User: The target is the replication protein A 14 kDa subunit from Heteroscleromorpha.

Target sequence: MDGPKTRVNFSMLPKHAGQYVCVVGKNLGVGPGGMTLSLETSDQQKMTAHFSKPQKDPLSAYVELVGKVGPDLSLQVERAVSFGSEFDLDAYNEVVQLSAQLPAIFPSSSY

Starting nanobody, numbered sequentially: QVQLQESGGGLVQAGGSLRLSCAASGRTSSLNQVGWFRKAPGKEREFVAAIIWSVDYIYYADSVKGRFAFSRDNAKNTVYLQMNSLKPEDTAVYYCVAKDRNAGGTIYLGENVYWGQGTQVTVSS

In silico complex, binder last:
Amino acid sequence: MDGPKTRVNFSMLPKHAGQYVCVVGKNLGVGPGGMTLSLETSDQQKMTAHFSKPQKDPLSAYVELVGKVGPDLSLQVERAVSFGSEFDLDAYNEVVQLSAQLPAIFPSSSY
Amino acid sequence: QVQLQESGGGLVQAGGSLRLSCAASGRTSSLNQVGWFRKAPGKEREFVAAIIWSVDYIYYADSVKGRFAFSRDNAKNTVYLQMNSLKPEDTAVYYCVAKDRNAGGTIYLGENVYWGQGTQVTVSS
Repeated sequence: MDGPKTRVNFSMLPKHAGQYVCVVGKNLGVGPGGMTLSLETSDQQKMTAHFSKPQKDPLSAYVELVGKVGPDLSLQVERAVSFGSEFDLDAYNEVVQLSAQLPAIFPSSSY
Repeated sequence: QVQLQESGGGLVQAGGSLRLSCAASGRTSSLNQVGWFRKAPGKEREFVAAIIWSVDYIYYADSVKGRFAFSRDNAKNTVYLQMNSLKPEDTAVYYCVAKDRNAGGTIYLGENVYWGQGTQVTVSS
């Protein structure tokens, strides 16, 4: 199992610019050539995900994306996983909001 | 639907400053991103700076970072671009751009955006 990436919603992205994160959301469609995906985040914002090569397998209605946050708060995707046609984004959003509060209280491992 | 009106352009000597304004009107409640592009003769349009409202996040092109400052006045539906330490290579028509929260893409690429008419900035040696 991969080591953990911070799970985020859209509101948390500014604090993670240039970092790798995990985002779960609703697949709003793949762009021309299969190189981009529009995603609705768990806090109901639209963002763009970029792939390094065309996606040959269709992704499901709900997806998990792991990637690097760009300067415009887009995501350069390293890994995508389909979660199927049903997923509780509201519950997910509650979990990521709690996780953000805990790291903010302890901002560095050297404390 | 959405009208963007720029102002504040003009002629200035190198090292000088200008402040651009962009007033938005019409159906502005769904806008989530507002920013600036510029176009110099014979060059492609270039992203300058933008804000994403929902997270109060402002970002800049590397070529202007540290010299330009983006701000906003929500009460007036207006954004500003303070341009300091201007160089002749900053000479361009500056366009205000805006993006609906539901439109695809990013303002950085200038896709699916509303455009203003532009304001000329000329920086002389």

Expert: Every structure and outcome here comes from computational prediction, not from an assay.

User: Claim: the binder swap Thr106→Ser improves on the starting design. Agree or disagree?

Expert: Disagree; it is predicted to bind far worse. Thr106, in CDR3, rests against target Asp72 and hydrogen-bonds to it. Serine keeps the hydroxyl but yields no reliable binding pose, suggesting that threonine's branched shape matters.

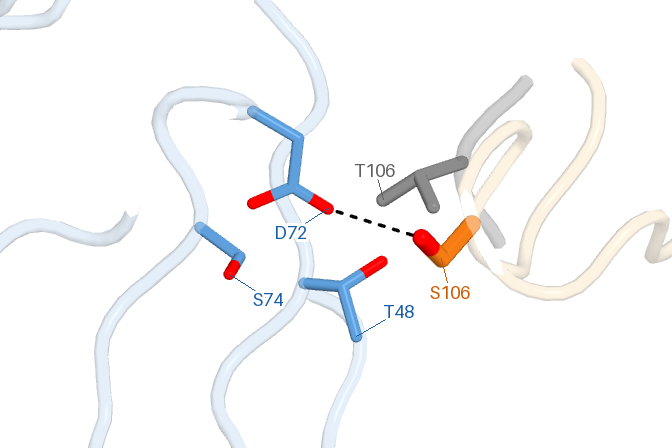
Thr106→Ser, with the old side chain gray, the new one orange, and target Thr48, Asp72 and Ser74 blue. In every panel, a dashed line is a polar contact in that particular model; only those that persist from model to model count as bonds in the text.

User: Imagine the binder with only Tyr57→Ala. How does its affinity compare?

Expert: Predicted affinity is far lower. This CDR2 tyrosine lies against target Pro14, Pro71 and Leu73 and hydrogen-bonds to the Pro71 backbone. Alanine lacks both ring and hydroxyl, which probably explains why no clear pose emerges.

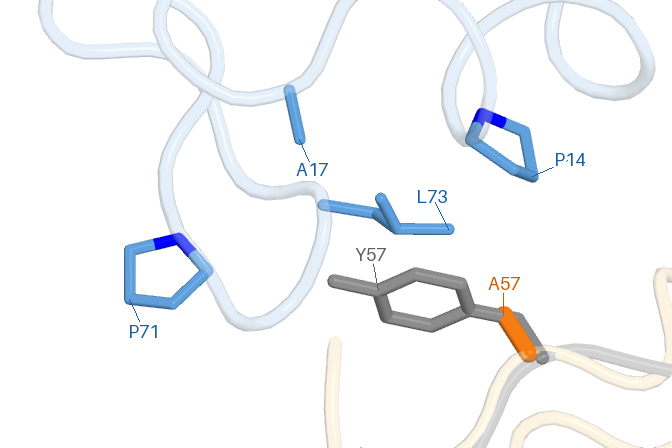
Tyr57→Ala, overlaid on the earlier pose, near target Pro14, Pro71 and Leu73.

User: Does Ile58→Thr reduce the binder's affinity?

Expert: No, predicted affinity stays about the same. Neither side chain at this CDR2 position touches the target consistently. The starting design remains the running best.

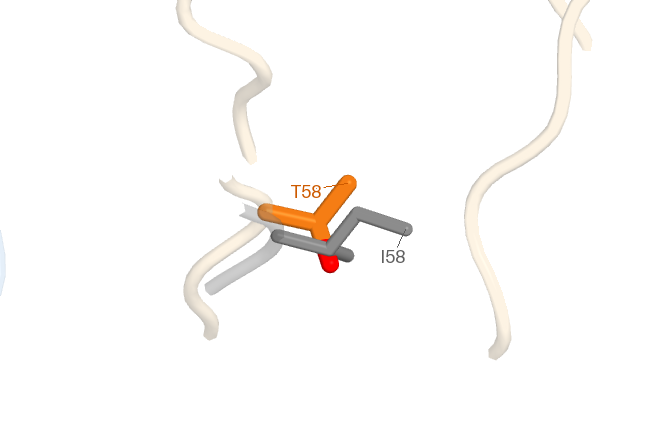
Ile58→Thr, with no target residue near enough to draw.

User: How does Val55→Thr alter the way the binder recognises the target?

Expert: Predicted recognition worsens sharply. Val55, in CDR2, nestles against Phe10 and Pro14 on a helical part of the target. Threonine is similar in shape but leaves the pose uncertain, perhaps because its hydroxyl suits this nonpolar patch poorly.

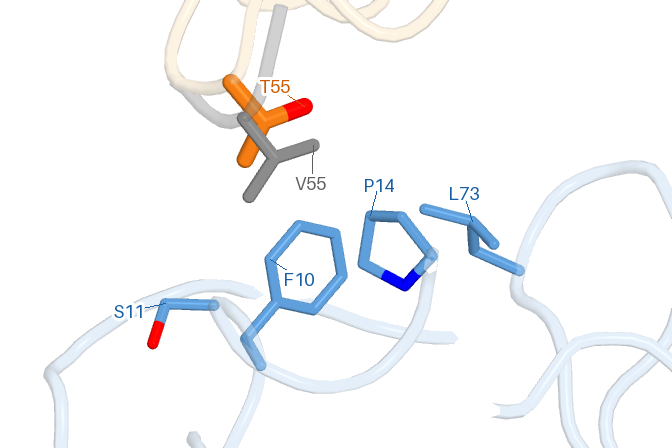
Val55→Thr, overlaid on the earlier pose, near target Phe10 and Pro14.

User: Claim: the Val55→Ile candidate beats the running best. Agree or disagree?

Expert: Disagree; modelled binding is far worse. Isoleucine stays nonpolar, yet the fit against target Phe10 and Pro14 gives way to an uncertain pose. Even one extra carbon may be too much.

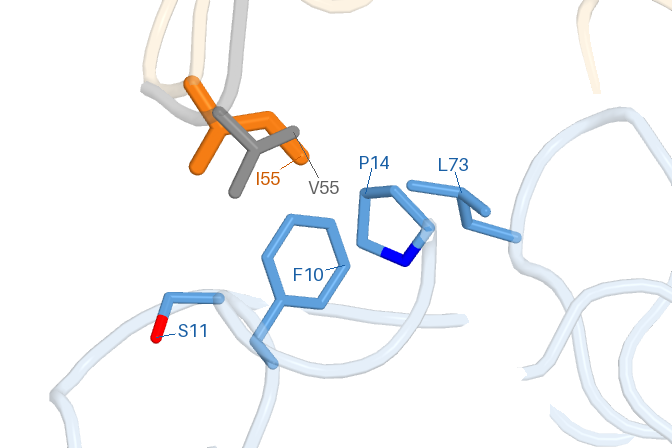
Val55→Ile beside target Phe10, Ser11 and Pro14.

User: Suppose the binder carries Val55→Leu instead. How does its affinity compare?

Expert: Expected affinity is far lower, again with no settled pose. Together, these swaps suggest that the patch at target Phe10 and Pro14 needs both valine's size and its nonpolar character.

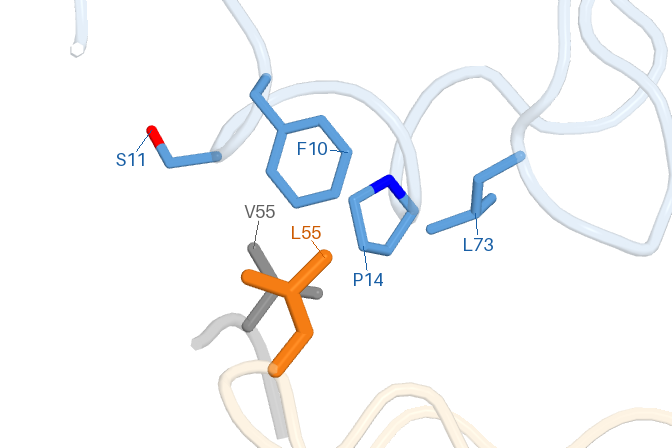
Val55→Leu beside target Phe10, Ser11 and Pro14.

User: Do Ser29→Phe, Gly104→Phe and Leu109→Arg together reduce the binder's affinity?

Expert: No, they raise predicted affinity, and this candidate becomes the running best. None of the old residues makes a lasting contact. In CDR3, Phe104 now covers target Gly29, Val30, Gly31 and Ser38, where the glycines plausibly leave room for a flat ring. Arg109 lies against target His50 and hydrogen-bonds to it, while Phe29, in CDR1, still makes no stable contact. The swaps arrive together, so none earns the credit alone.

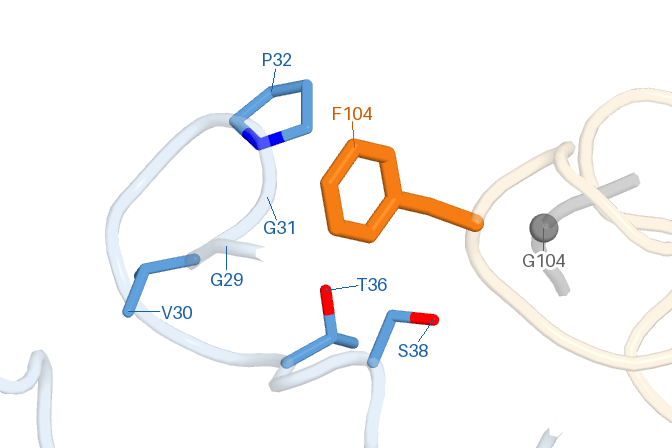
Gly104→Phe beside target Gly29, Val30, Gly31 and Ser38.

User: How do Val55→Ile, Thr106→Lys and Arg109→Thr together alter the binder's recognition of the target?

Expert: Predicted recognition is far worse. In the running best, Val55 meets target Phe10, Ser11 and Pro14, Thr106 meets target Thr48 and Asp72, and Arg109 meets target His50. The candidate has no dependable pose. Val55→Ile alone is predicted to damage the starting design, but the blame here cannot be divided.

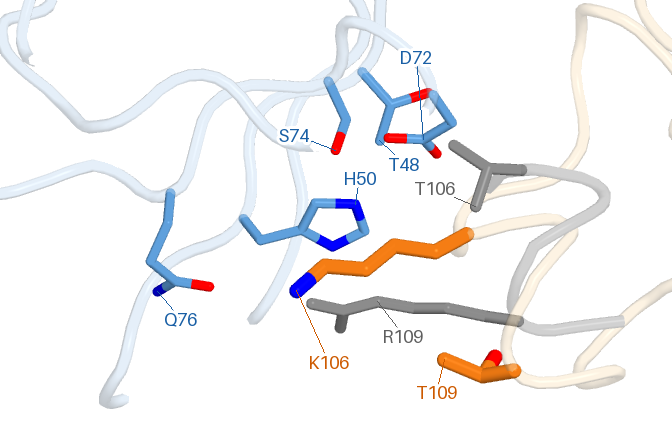
Thr106→Lys and Arg109→Thr near target Thr48, His50 and Asp72.

User: Claim: Tyr59→Arg improves on the running best. Agree or disagree?

Expert: Disagree; computed binding is far weaker. The CDR2 tyrosine leans on target Pro71 and Asp72. Arginine could in principle pair with that aspartate, but no convincing pose forms, so the ring's packing seems more useful than a charge.

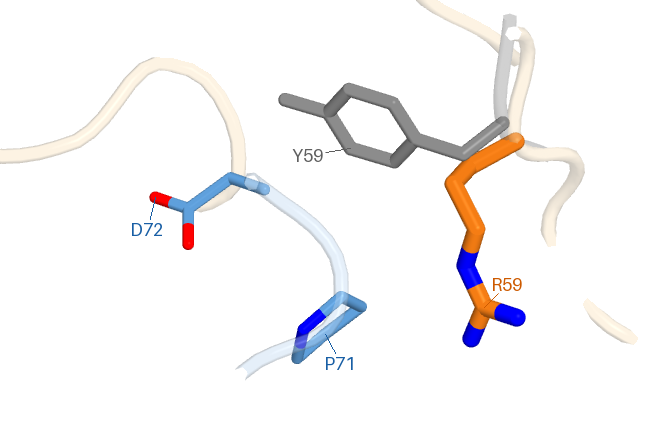
Tyr59→Arg beside target Pro71 and Asp72.

User: Imagine changing the running best only by Thr106→His. How does affinity compare?

Expert: Predicted affinity is far lower. Histidine keeps the hydrogen bond to target Asp72 but touches target His50 in place of Thr48. Elsewhere in the binder, Ile52 gains contact with target Asp72, Tyr57 loses its bond to the target Pro71 backbone, and Arg109 stops packing against target His50. The larger ring may push its neighbours out of place.

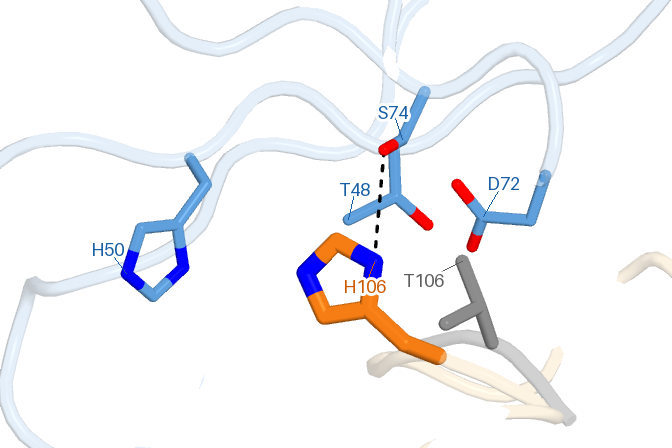
Thr106→His among target Thr48, His50 and Asp72.

User: Do Val55→Leu, Phe104→Arg and Arg109→Ser together reduce the binder's affinity?

Expert: Yes, predicted affinity falls steeply. The old residues contact the target around Phe10, Val30 and His50 respectively, and without them the binder cannot be placed reliably. Val55→Leu might be enough, given its effect alone, but this candidate isolates nothing.

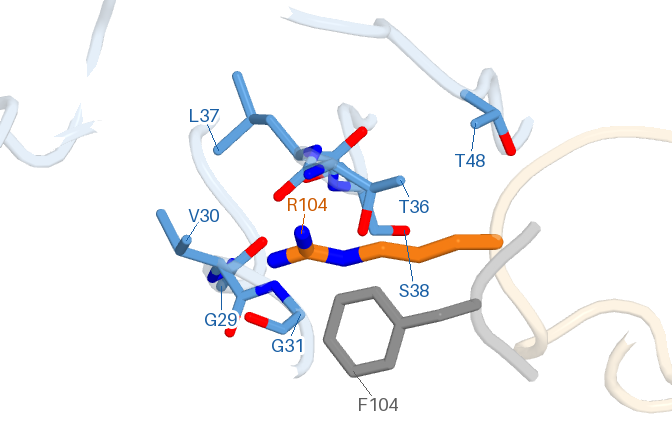
Phe104→Arg, overlaid on the earlier pose, near target Gly29, Val30, Gly31 and Ser38.

User: How does the binder swap Ser54→Leu alter recognition?

Expert: Modelled recognition worsens. Ser54, in CDR2, hydrogen-bonds to target Gln45, whereas leucine only rests against target Gln45 and Phe10. The added packing apparently does not repay the lost bond.

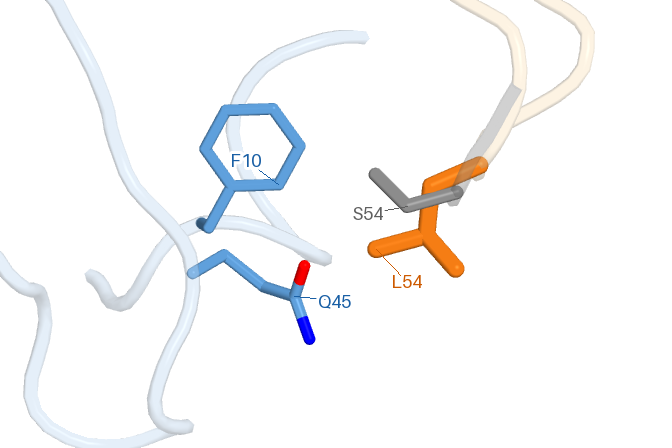
Ser54→Leu beside target Phe10 and Gln45.

User: Claim: the Tyr108→Met candidate binds better than the running best. Agree or disagree?

Expert: Agree; it is predicted to bind better and becomes the running best. Both side chains at this CDR3 position touch target Pro71 and Asp72, so the contacts do not explain the gain. Flexible methionine may simply fit that loop more closely.

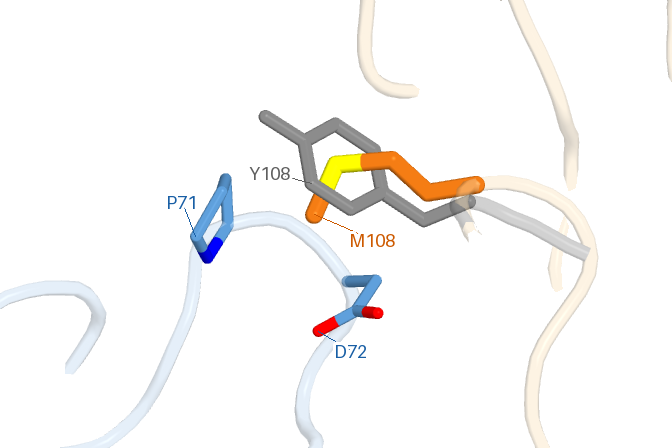
Tyr108→Met beside target Pro71 and Asp72.

User: Picture the running best with Ile107→Leu. How does its affinity compare?

Expert: Predicted affinity is higher, so this swap is kept too. Neither residue contacts the target steadily, and neighbouring binder Thr106 actually loses its hydrogen bond and packing with target Asp72. The contacts offer no clear reason, though a shift in CDR3 shape is possible.

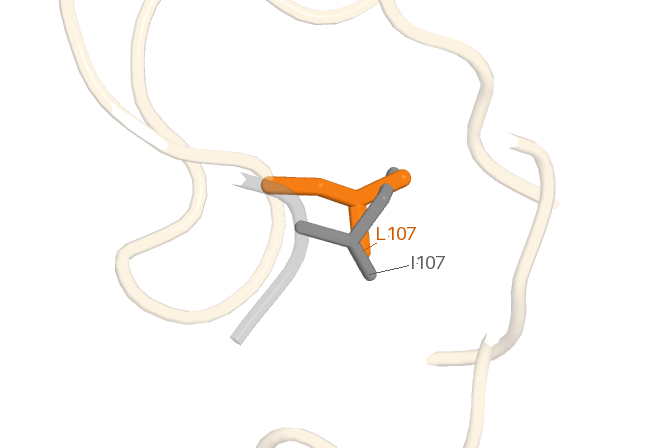
Ile107→Leu, with no target residue near enough to draw.

User: Does Gly105→Arg reduce the binder's affinity?

Expert: Yes, the predicted drop is large. The backbone of Gly105, in CDR3, hydrogen-bonds to target Thr48. With arginine the pose is unresolved, suggesting that this close approach leaves no room for a long side chain.

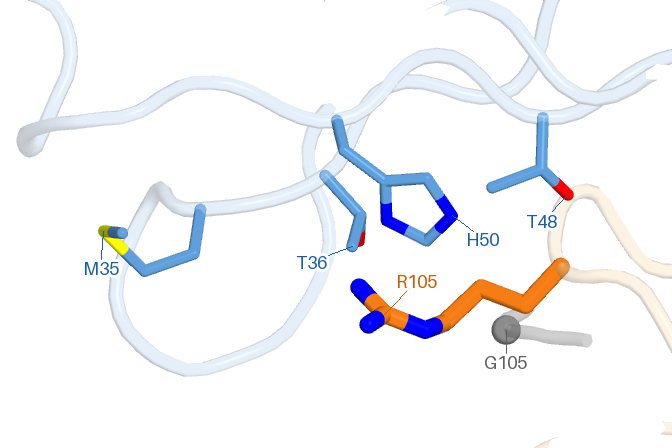
Gly105→Arg, overlaid on the earlier pose, near target Thr36, Thr48 and His50.

User: How does Tyr57→Ala alter recognition in the current running best?

Expert: Predicted recognition is far worse, as in the starting design. The tyrosine still spans target Pro14, Pro71 and Leu73, and alanine gives no trustworthy pose. The swaps gathered since then do not appear to compensate.

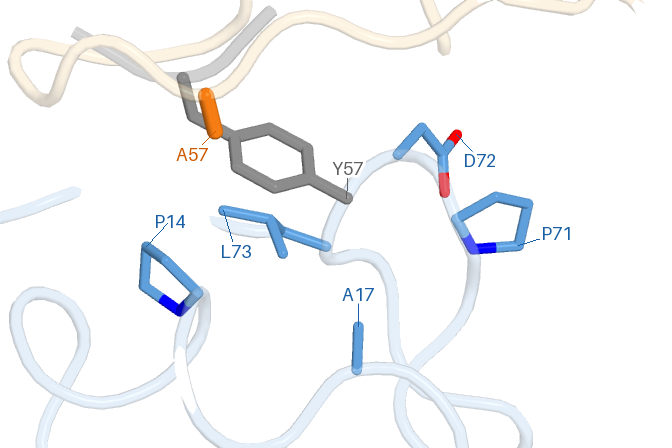
Tyr57→Ala, overlaid on the earlier pose, near target Pro14, Pro71, Asp72 and Leu73.

User: Claim: Arg109→Ser makes a better binder than the running best. Agree or disagree?

Expert: Disagree; it is predicted to bind worse. Arginine rests against target His50 and hydrogen-bonds to it, while serine, probably too short to reach, makes no lasting contact. Binder Asn102 also loses its hydrogen bond to target Lys46, and binder Met108 its contact with target Pro71, so the arginine may help hold CDR3 in place.

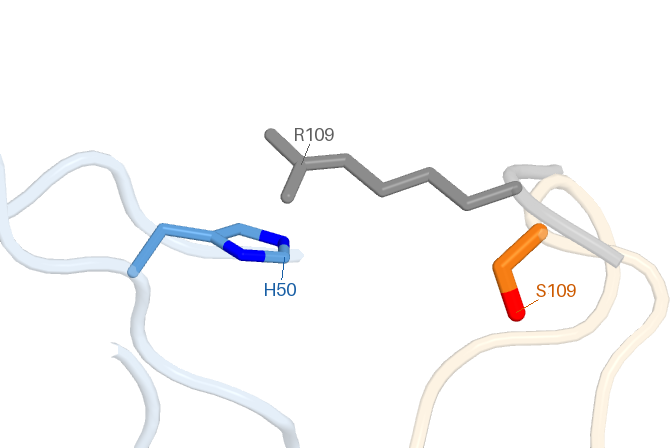
Arg109→Ser beside target His50.

User: Imagine a candidate that differs from the running best only by Tyr57→Leu. How does its affinity compare?

Expert: Predicted affinity is far lower. Leucine offers nonpolar bulk but has neither the flat ring nor the hydroxyl to reach the target Pro71 backbone, and no firm pose results. Either feature, or both, may be needed.

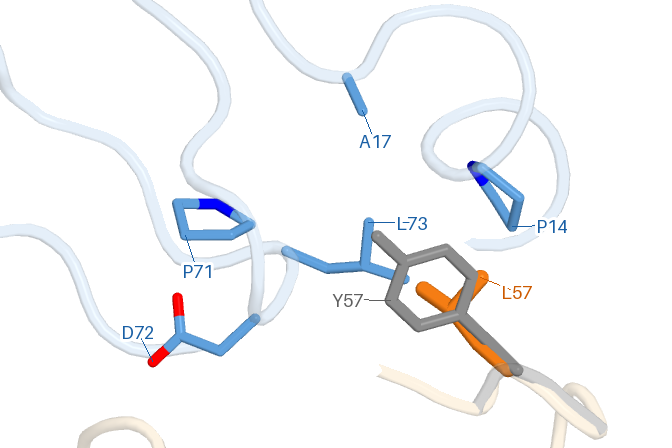
Tyr57→Leu, overlaid on the earlier pose, near target Pro14, Pro71, Asp72 and Leu73.

User: Which design is best overall?

Expert: The one carrying Ser29→Phe, Gly104→Phe, Ile107→Leu, Tyr108→Met and Leu109→Arg. It is predicted to bind far better than the starting design, and its interface is modelled with confidence.

Final sequence: QVQLQESGGGLVQAGGSLRLSCAASGRTFSLNQVGWFRKAPGKEREFVAAIIWSVDYIYYADSVKGRFAFSRDNAKNTVYLQMNSLKPEDTAVYYCVAKDRNAFGTLMRGENVYWGQGTQVTVSS

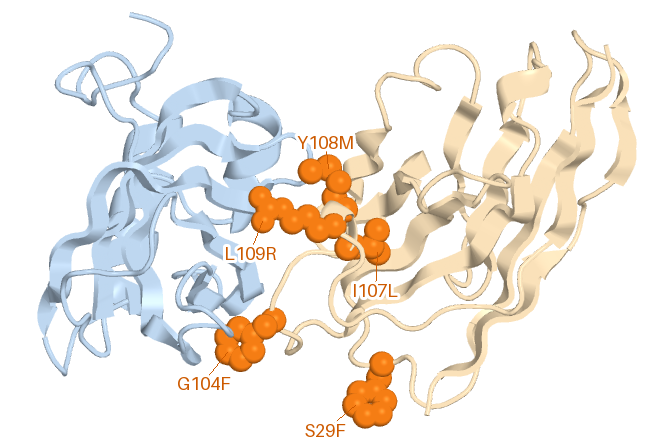
The whole final complex, with the target pale blue, the binder pale orange, and side chains that differ from the start as orange spheres.

User: What does this target want from a binder?

Expert: In the binder's CDR2, the predictions favor keeping small, nonpolar Val55 against target Phe10 and Pro14, aromatic Tyr57 and Tyr59 around target Pro71, and Ser54 hydrogen-bonded to target Gln45.

In CDR3, they favor tiny Gly105 and branched Thr106 at target Thr48, flexible Met108 on target Pro71 and Asp72, and long Arg109 reaching target His50. Leucine is preferred at binder position 107 for reasons the contacts leave open. Phe104 covers target Gly29 to Gly31, though its own contribution is not isolated.

The predictions argue against a larger or polar side chain at binder position 55, losing either CDR2 contact tyrosine, trading the bond at 54 for packing, adding bulk at 105, resizing 106, or cutting 109 back to serine.